Engineer: A phenylalanine in a loop near the target's C-terminus lies against two helices of our 86-residue minibinder. The target is a SAM-dependent methyltransferase from Sphingomonadaceae.

Its sequence is: MVDMFPQGEPQLAPGQRVGVGRMMAGGVNKPRQGNDFYPTPPACTRALIAAERRAMVEALGADLYSPIWEPCGRGGAIMAELRRAGFDVIGTDIVADSAHGVTQQDLLTAKQAHSQVVVTNPPFALAEQMIRHLWLDLRVDYMALMLKATYWHAEVRTGLFHQTRPARIYALNWRPDFLGGGAPTMDVIWCIWQRGWADACAYHVLGPASGPNLFSENEVS

The starting binder is: DDDDDNLTEEERQEQLRGLLKKARQLRGQMKKEGEEDEEAKETIEEIIDGLENPPTPAEQKKYKKMLHKLVLRVIDNWDEEAREEQ

The two are predicted to dock like this:
Amino acid sequence: MVDMFPQGEPQLAPGQRVGVGRMMAGGVNKPRQGNDFYPTPPACTRALIAAERRAMVEALGADLYSPIWEPCGRGGAIMAELRRAGFDVIGTDIVADSAHGVTQQDLLTAKQAHSQVVVTNPPFALAEQMIRHLWLDLRVDYMALMLKATYWHAEVRTGLFHQTRPARIYALNWRPDFLGGGAPTMDVIWCIWQRGWADACAYHVLGPASGPNLFSENEVS
Amino acid sequence: DDDDDNLTEEERQEQLRGLLKKARQLRGQMKKEGEEDEEAKETIEEIIDGLENPPTPAEQKKYKKMLHKLVLRVIDNWDEEAREEQ
């Protein structure tokens, strides 16, 4: 990601970031997909689950049937991988997507959390507002958000970091292919908030990974 | 915990159904993965038997906590196996 200004000021030049329907660090010649929707590649979510499933189970607590909430769930990509791993999931998005069981809700106006455990890939332009709303207003116990790798390399985001205080950051050691074209240009992180985390924010490197599912759909006799 | 002390009977039965579903799913996955932890295998059977018997409210609260601890133990076992294979 290129810093056009002090890192905390998300200023877009026409055609470089908005005119092609996504924020990009380099030139991609492919046309925009309609309505600017780019599902999270499954390897990203699988790696998160392998690293964080213990913390997710801890945050769900003894109510293991409680769902994980995906508030930017259009397309169902993260939801599908969480369900494959054995979690129940509730999906909302500002744009309804009944084909994937995603009901319409603007996260920023939600007055109650659907779950204390959140996993999502938010629109980058709204990431700060969504972080504040989830953590400070709705007061969820756990959230994992995908962000640009340089998200915290911004003076104006210093207050957000200290006020919400992430627990762990995972640098993905590959570039996910959001467009499917085989030439991705964006580095990303998973950023984790966990209520009650007393230590400094831990920084990890995360490679592609998968592990056993926690719960099978059918019991094997 | 203390929220379970305030459940209506209908809410308790809904919780029981959810716990039993998750317990049966965990047992199935443990079998699929070839779980070798004998104590974990005995614990999941105790939980399922207790939830099917059916439990008193106090017993249900106990099995709920046991299941949560068992899930964490099974995750720890699988994570340790992955590290040993590196």
């Amino acid at each position: 990601m290129v810093d056009m200004f002090p890192q905390g000021e998300p200023q877009l030049a026409p055609g470089q970031r908005v005119g092609v329907g996504r924020m990009m660090a380099g030139g991609v010649n492919k046309p925009r997909q309609g309505n600017d929707f780019y599902p999270t590649p499954p390897a990203c979510t699988r790696a998160l689950i392998a690293a964080e499933r213990r913390a997710m189970v801890e945050a769900l607590g003894a109510d293991l049937y409680s769902p994980i909430w995906e508030p930017c769930g259009r397309g169902g990509a993260i939801m599908a991988e969480l369900r494959r791993a054995g979690f129940d999931v509730i999906g909302t998005d500002i744009v309804a997507d009944s084909a994937h069981g995603v009901t319409q809700q603007d996260l920023l106006t939600a007055k109650q959390a659907h779950s204390q455990v959140v996993v999502t890939n938010p629109p980058f332009a709204l990431a700060e507002q969504m972080i504040r709303h989830l953590w400070l207003d709705l007061r969820v116990d756990y959230m994992a958000l995908m962000l640009k790798a340089t998200y915290w390399h911004a003076e104006v985001r210093t207050g957000l970091f200290h006020q919400t205080r992430p627990a762990r950051i995972y640098a993905l050691n590959w570039r996910p292919d959001f467009l499917g074209g085989g030439a991705p240009t964006m580095d990303v992180i998973w950023c984790i908030w966990q209520r009650g985390w007393a230590d400094a924010c831990a920084y990890h490197v995360l490679g592609p990974a998968s592990g056993p599912n926690l719960f099978s759909e059918n019991e094997v006799s | 915990d203390d929220d379970d002390d305030n459940l209506t009977e209908e809410e308790r039965q809904e919780q029981l159904r959810g716990l039993l579903k998750k317990a049966r799913q965990l047992r199935g996955q443990m079998k699929k993965e070839g779980e070798e932890d004998e104590e974990a295998k005995e614990t999941i059977e105790e939980i399922i038997d207790g939830l099917e018997n059916p439990p008193t409210p106090a017993e249900q609260k106990k099995y709920k906590k046991m299941l949560h601890k068992l899930v964490l133990r099974v995750i720890d076992n699988w994570d340790e196996e992955a590290r040993e294979e590196q």

How do they fit together?

Analyst: Every structure and binding effect here is computed, not measured. That residue, Phe215, belongs to a nonpolar surface with the target's Val57, Leu64 and Leu214. Binder helix 2 runs from target Tyr65 to the C-terminal loop. Binder helix 4 covers Val57 and pairs aspartates with the target's Arg53 and Arg54. Each mutant is made from and compared with the working design, meaning the best so far.

Engineer: Consider L26Y. Does it raise, lower, or preserve binding?

Analyst: It is predicted to preserve it. Binder Leu26, in helix 2, rests against target Phe215, and tyrosine does too. Other contacts rearrange: binder Trp78 reaches Phe215 while Lys22 leaves it. The larger side chain seems tolerated without net benefit, so Leu26 stays.

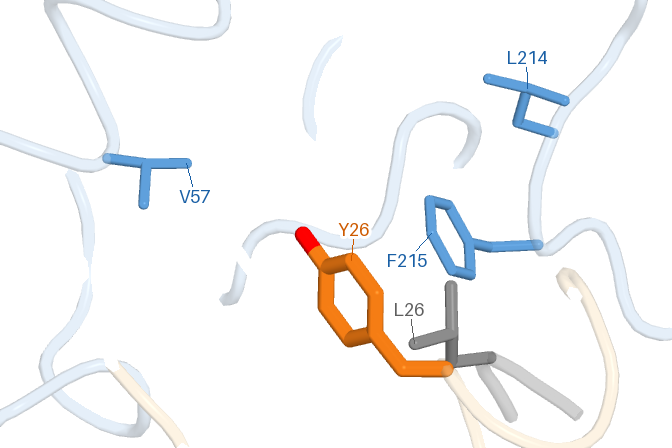
L26Y, with the old side chain gray, the new one orange, and target Val57, Leu214 and Phe215 blue. Each close-up shows one of several predicted models, with close polar atoms joined by dashes; the discussion ignores those that don't recur across predictions.

Engineer: Will the target be bound less tightly after E33V?

Analyst: No, about equally tightly in the model. Glutamate and valine at this helix 2 position both touch target Pro212, which suggests the contact needs no charge. A backbone hydrogen bond from binder Gln25 to target Ser216 disappears at no evident cost. Glu33 stays.

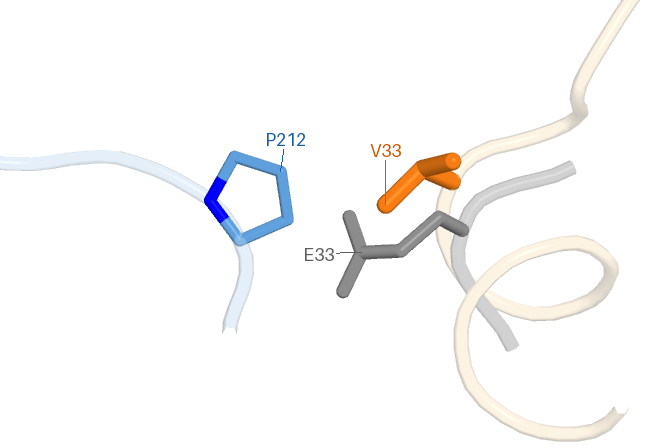
E33V beside target Pro212.

Engineer: How does binding shift, if at all, with G28E+Q29L?

Analyst: The prediction shifts downward. In helix 2, binder Gln29 lies along the target loop from Asn213 to Ser216, whereas leucine only grazes Leu214 and Phe215. Binder Gly28 brushes Ser216 and Glu219, and its glutamate replacement finds no lasting partner. A looser fit against the loop may be responsible, but the mutations cannot be separated. Neither is kept.

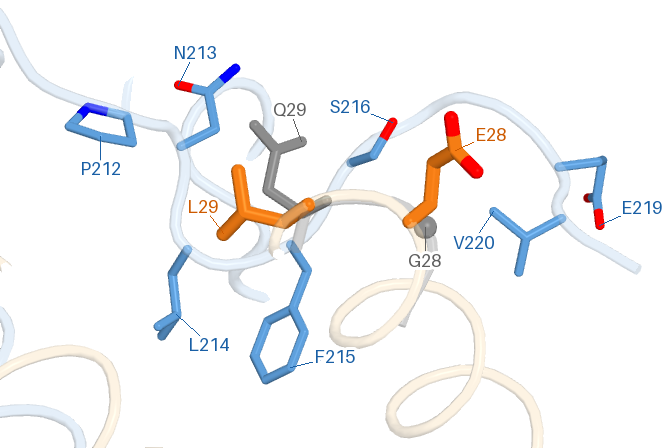
G28E+Q29L with target Pro212 through Ser216, Glu219 and Val220.

Engineer: What is the expected affinity change for H68R+L72D?

Analyst: A large predicted decrease. In helix 4, binder His68 hydrogen-bonds to the backbone of target Val57 and fits against Gly61, Ala62 and Leu64. Binder Leu72 covers target Arg54, Val57 and Glu58. The mutant cannot be placed reliably, so its contacts are unknown. Arginine may fit poorly, and aspartate would bring negative charge close to Val57 and the acidic Glu58. Both are dropped.

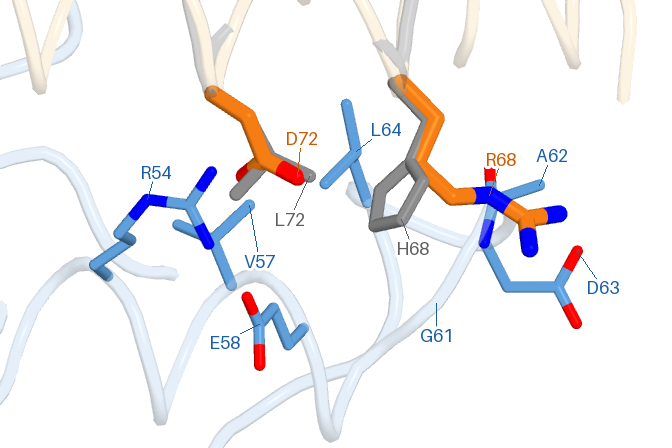
H68R+L72D laid onto the earlier pose, with target Arg54, Val57, Glu58 and Gly61 through Leu64.

Engineer: True or false: W78L binds less tightly than the working design.

Analyst: False; computed binding is roughly equal. Binder Trp78, in helix 4, spans target Pro212 and Leu214. The smaller leucine reaches only Pro212, which apparently suffices in this design. With nothing gained, Trp78 stays.

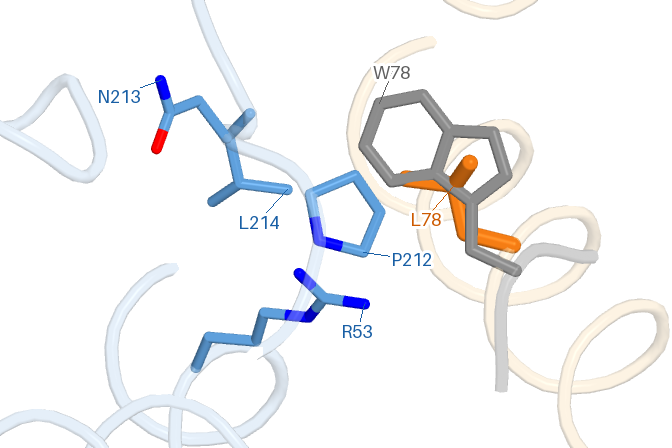
W78L with target Arg53, Pro212, Asn213 and Leu214.

Engineer: Take Q15I+I75D. Does it raise, lower, or preserve binding?

Analyst: It sharply lowers predicted binding. Binder Gln15, in helix 2, touches target Tyr65. Binder Ile75, in helix 4, fits among target Arg53, Arg54, Val57 and Leu214, where the target helix meets the C-terminal loop. No trustworthy arrangement of the mutant complex emerges. Burying a charge against valine and leucine may cost more than the nearby arginines can repay, though the mutation at 15 could contribute too. Neither is kept.

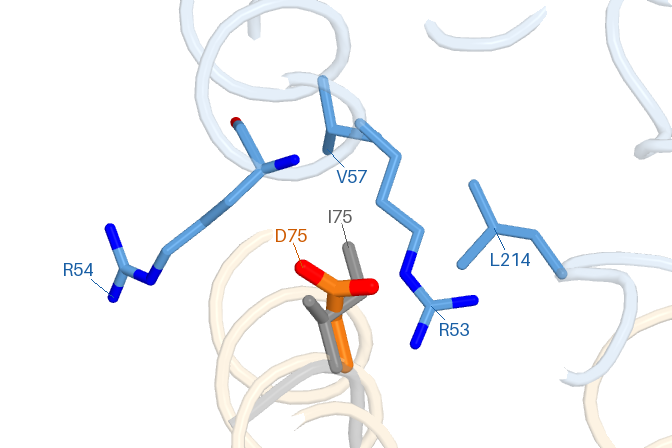
I75D laid onto the earlier pose, with target Arg53, Arg54, Val57 and Leu214.

Engineer: Will the target be held less tightly after Q29S?

Analyst: No, more tightly, by prediction. Where binder Gln29 simply lies against the loop, serine hydrogen-bonds to the backbone of target Asn213, Leu214 and Ser216 and still touches Leu214. Loops often leave backbone groups unpaired, and a hydroxyl on a short side chain seems to sit at a suitable distance for these. Q29S enters the working design.

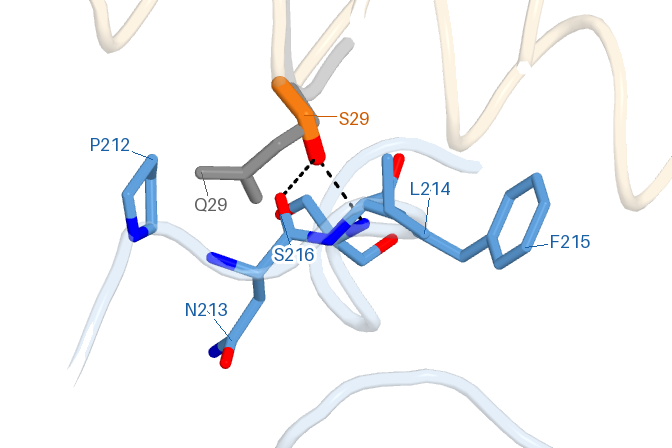
Q29S against target Pro212 through Ser216.

Engineer: Can you tell me how binding shifts, if at all, with W78I?

Analyst: It shifts downward in the model. Binder Trp78 now touches target Asn213 as well as Pro212 and Leu214, and isoleucine retains only Pro212. In the starting binder, leucine keeps just that contact without penalty, so smaller size alone is no explanation. Isoleucine's branching near the backbone may matter, or tryptophan may contribute more alongside binder Ser29. Trp78 stays.

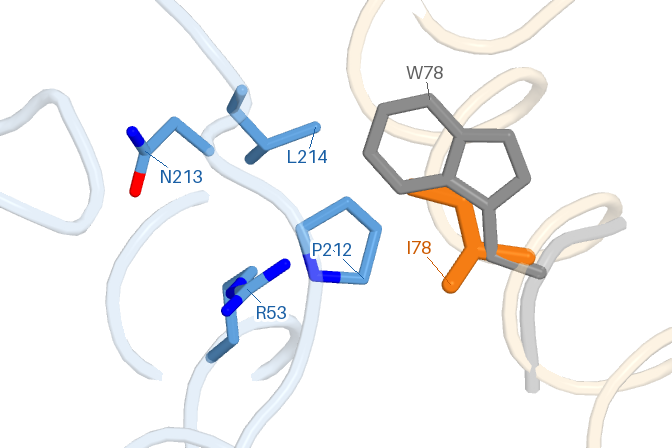
W78I with target Arg53, Pro212, Asn213 and Leu214.

Engineer: What affinity change is expected for D79S?

Analyst: A computed decrease. Binder Asp79, in helix 4, forms a salt bridge with target Arg53. Serine, shorter and neutral, makes no stable contact, so the lost charge pair is the likely cause. Asp79 stays.

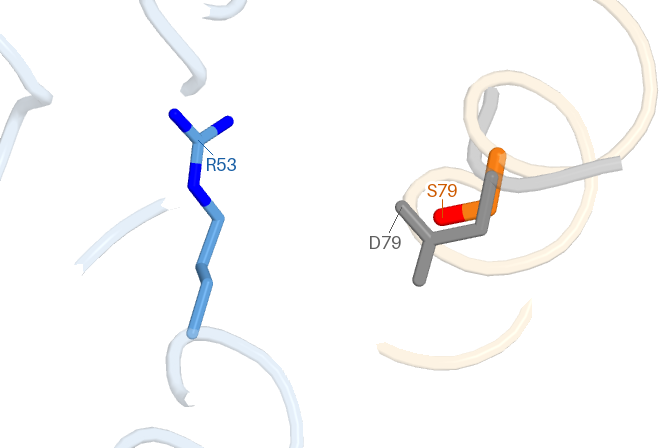
D79S beside target Arg53.

Engineer: True or false: I75Q binds less tightly than the working design.

Analyst: True; it is predicted to bind far less tightly. With binder Ile75 gone from its niche among target Arg53, Arg54, Val57 and Leu214, the mutant has no dependable binding position. This time the mutation at 75 stands alone, and glutamine is uncharged, so the niche probably needs a nonpolar side chain. That would fit the aspartate result too. Ile75 stays.

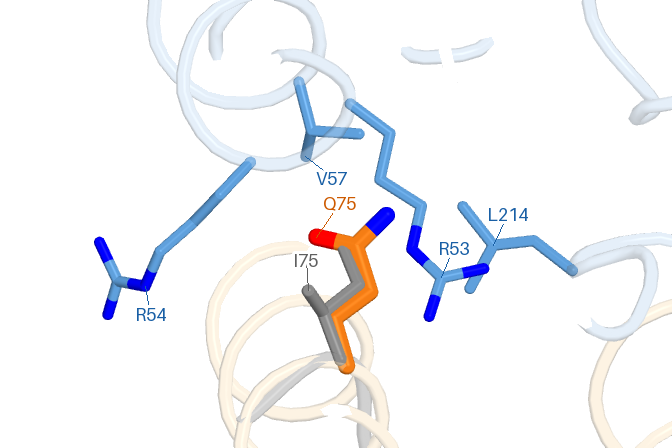
I75Q laid onto the earlier pose, with target Arg53, Arg54, Val57 and Leu214.

Engineer: Consider L19I. Is binding raised, lowered, or preserved?

Analyst: Raised, in the prediction. Both side chains at this helix 2 position lean on target Tyr65, so the contacts do not explain the gain. L19I joins Q29S in the working design.

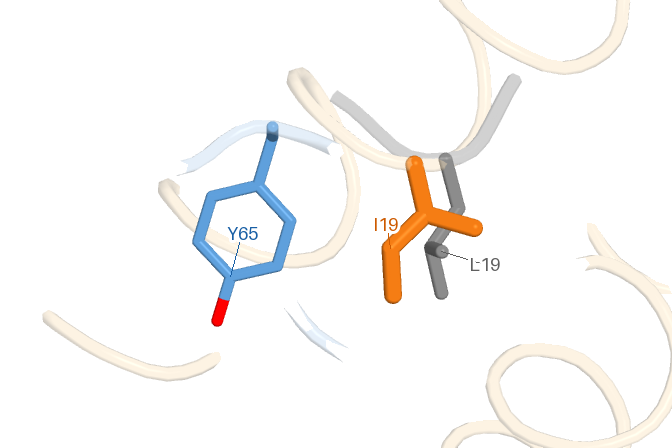
L19I beside target Tyr65.

Engineer: Will the target be bound less tightly after K31I+K64H?

Analyst: Yes, far less tightly as modelled. Binder Lys64, in helix 4, forms a salt bridge with target Asp63. Histidine trades it for a hydrogen bond to the target's Ala62 backbone and contact with Tyr65. In binder helix 2, position 31 loses a faint touch on target Val220, and Lys22 leaves target Leu64. The missing salt bridge is a plausible cause, but it is not isolated. Neither mutation is kept.

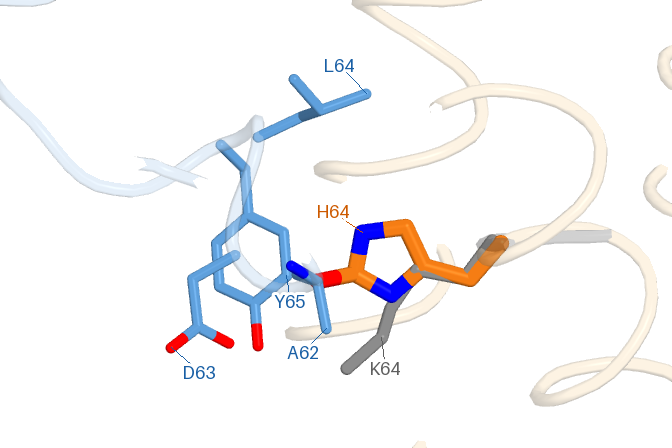
K64H with target Ala62 through Tyr65.

Engineer: How does binding shift, if at all, with S29E+L67I?

Analyst: Steeply downward, by prediction. Binder Glu29 hydrogen-bonds to target Ser216 but lacks serine's bonds to the loop backbone. In helix 4, binder Leu67 sits against target Leu64, which isoleucine hardly reaches. Either loss could matter, and both mutations are dropped.

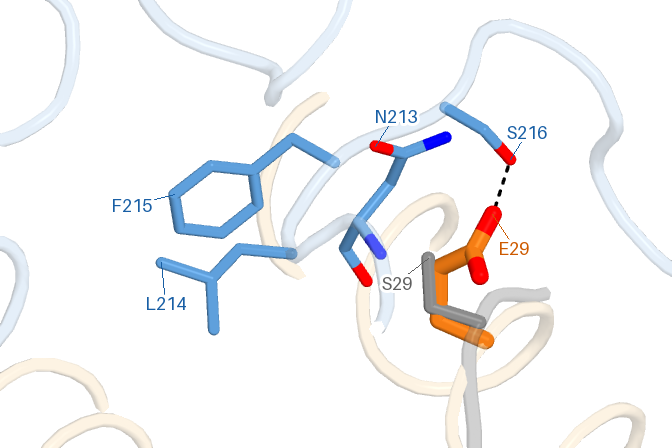
S29E against target Asn213 through Ser216.

Engineer: What is the expected affinity change for I19Y?

Analyst: A predicted decrease. Like binder Ile19, tyrosine touches target Tyr65, and it adds hydrogen bonds to Ala62 and Asp63. Yet binder Lys22 loses target Leu64. The bulky ring may disturb neighboring packing more than its bonds repay. Ile19 stays.

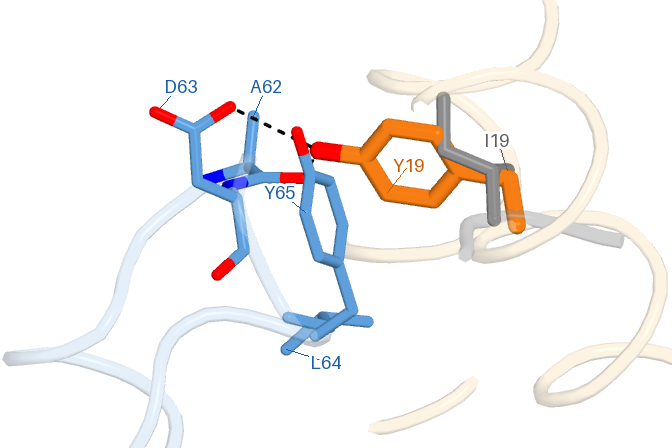
I19Y with target Ala62 through Tyr65.

Engineer: True or false: K31H binds less tightly than the working design.

Analyst: False; modelled binding is roughly equal. Binder Lys31, in helix 2, only skims target Val220, and histidine has no steady partner. The position seems peripheral, and Lys31 stays.

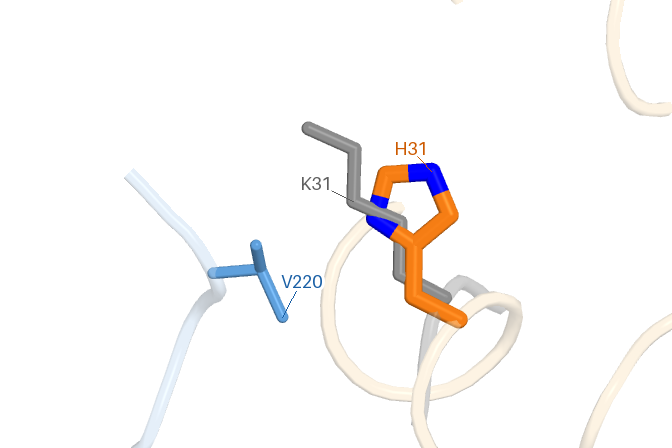
K31H near target Val220.

Engineer: Consider Q15N+G18L. Does it raise, lower, or preserve binding?

Analyst: It raises computed binding. In helix 2, binder Asn15 keeps the hydrogen bond and contact that glutamine makes with target Tyr65 in the working design. Binder Leu18 presses on that ring, which glycine scarcely reaches, and binder Ile19 gains target Leu64. Fuller nonpolar coverage is a plausible reason, though neither mutation can be credited alone. Both are kept.

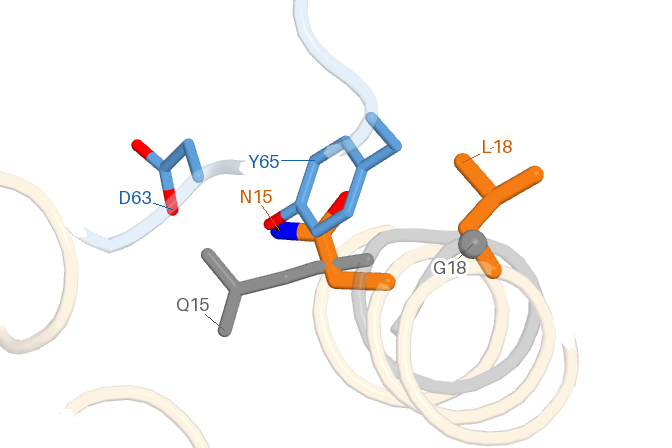
Q15N+G18L with target Asp63 and Tyr65.

Engineer: Which design is best overall?

Analyst: Q15N+G18L+L19I+Q29S, with a confidently modelled interface and far better predicted binding than the start.

Its sequence is: DDDDDNLTEEERQENLRLILKKARQLRGSMKKEGEEDEEAKETIEEIIDGLENPPTPAEQKKYKKMLHKLVLRVIDNWDEEAREEQ

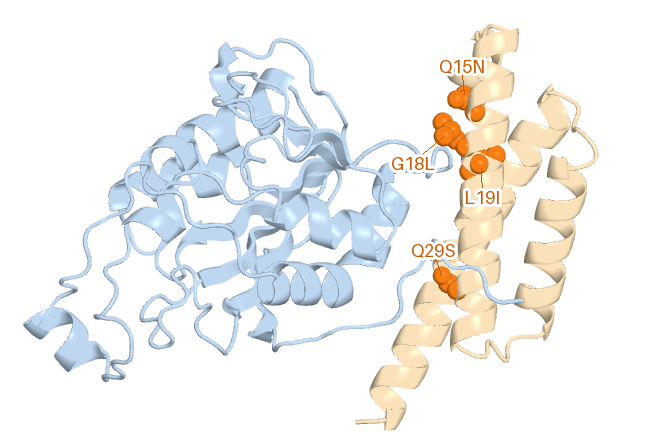
The final complex, with the target pale blue, the binder pale orange and the changed side chains as orange spheres.

Engineer: What does this target want from a binder?

Analyst: The predictions favor nonpolar packing from helix 4, most clearly Ile75 against target Val57 and Leu214, with Asp79 facing target Arg53 and Trp78 beside target Pro212. They support keeping binder Lys64, Leu67, His68 and Leu72, though only through paired mutations. On helix 2, they favor a small hydroxyl-bearing side chain at 29 for the loop backbone, and Ile19 plus Asn15 and Leu18 around target Tyr65. They disfavor polar side chains at 75, losing the acid at 79, isoleucine at 78 and tyrosine at 19.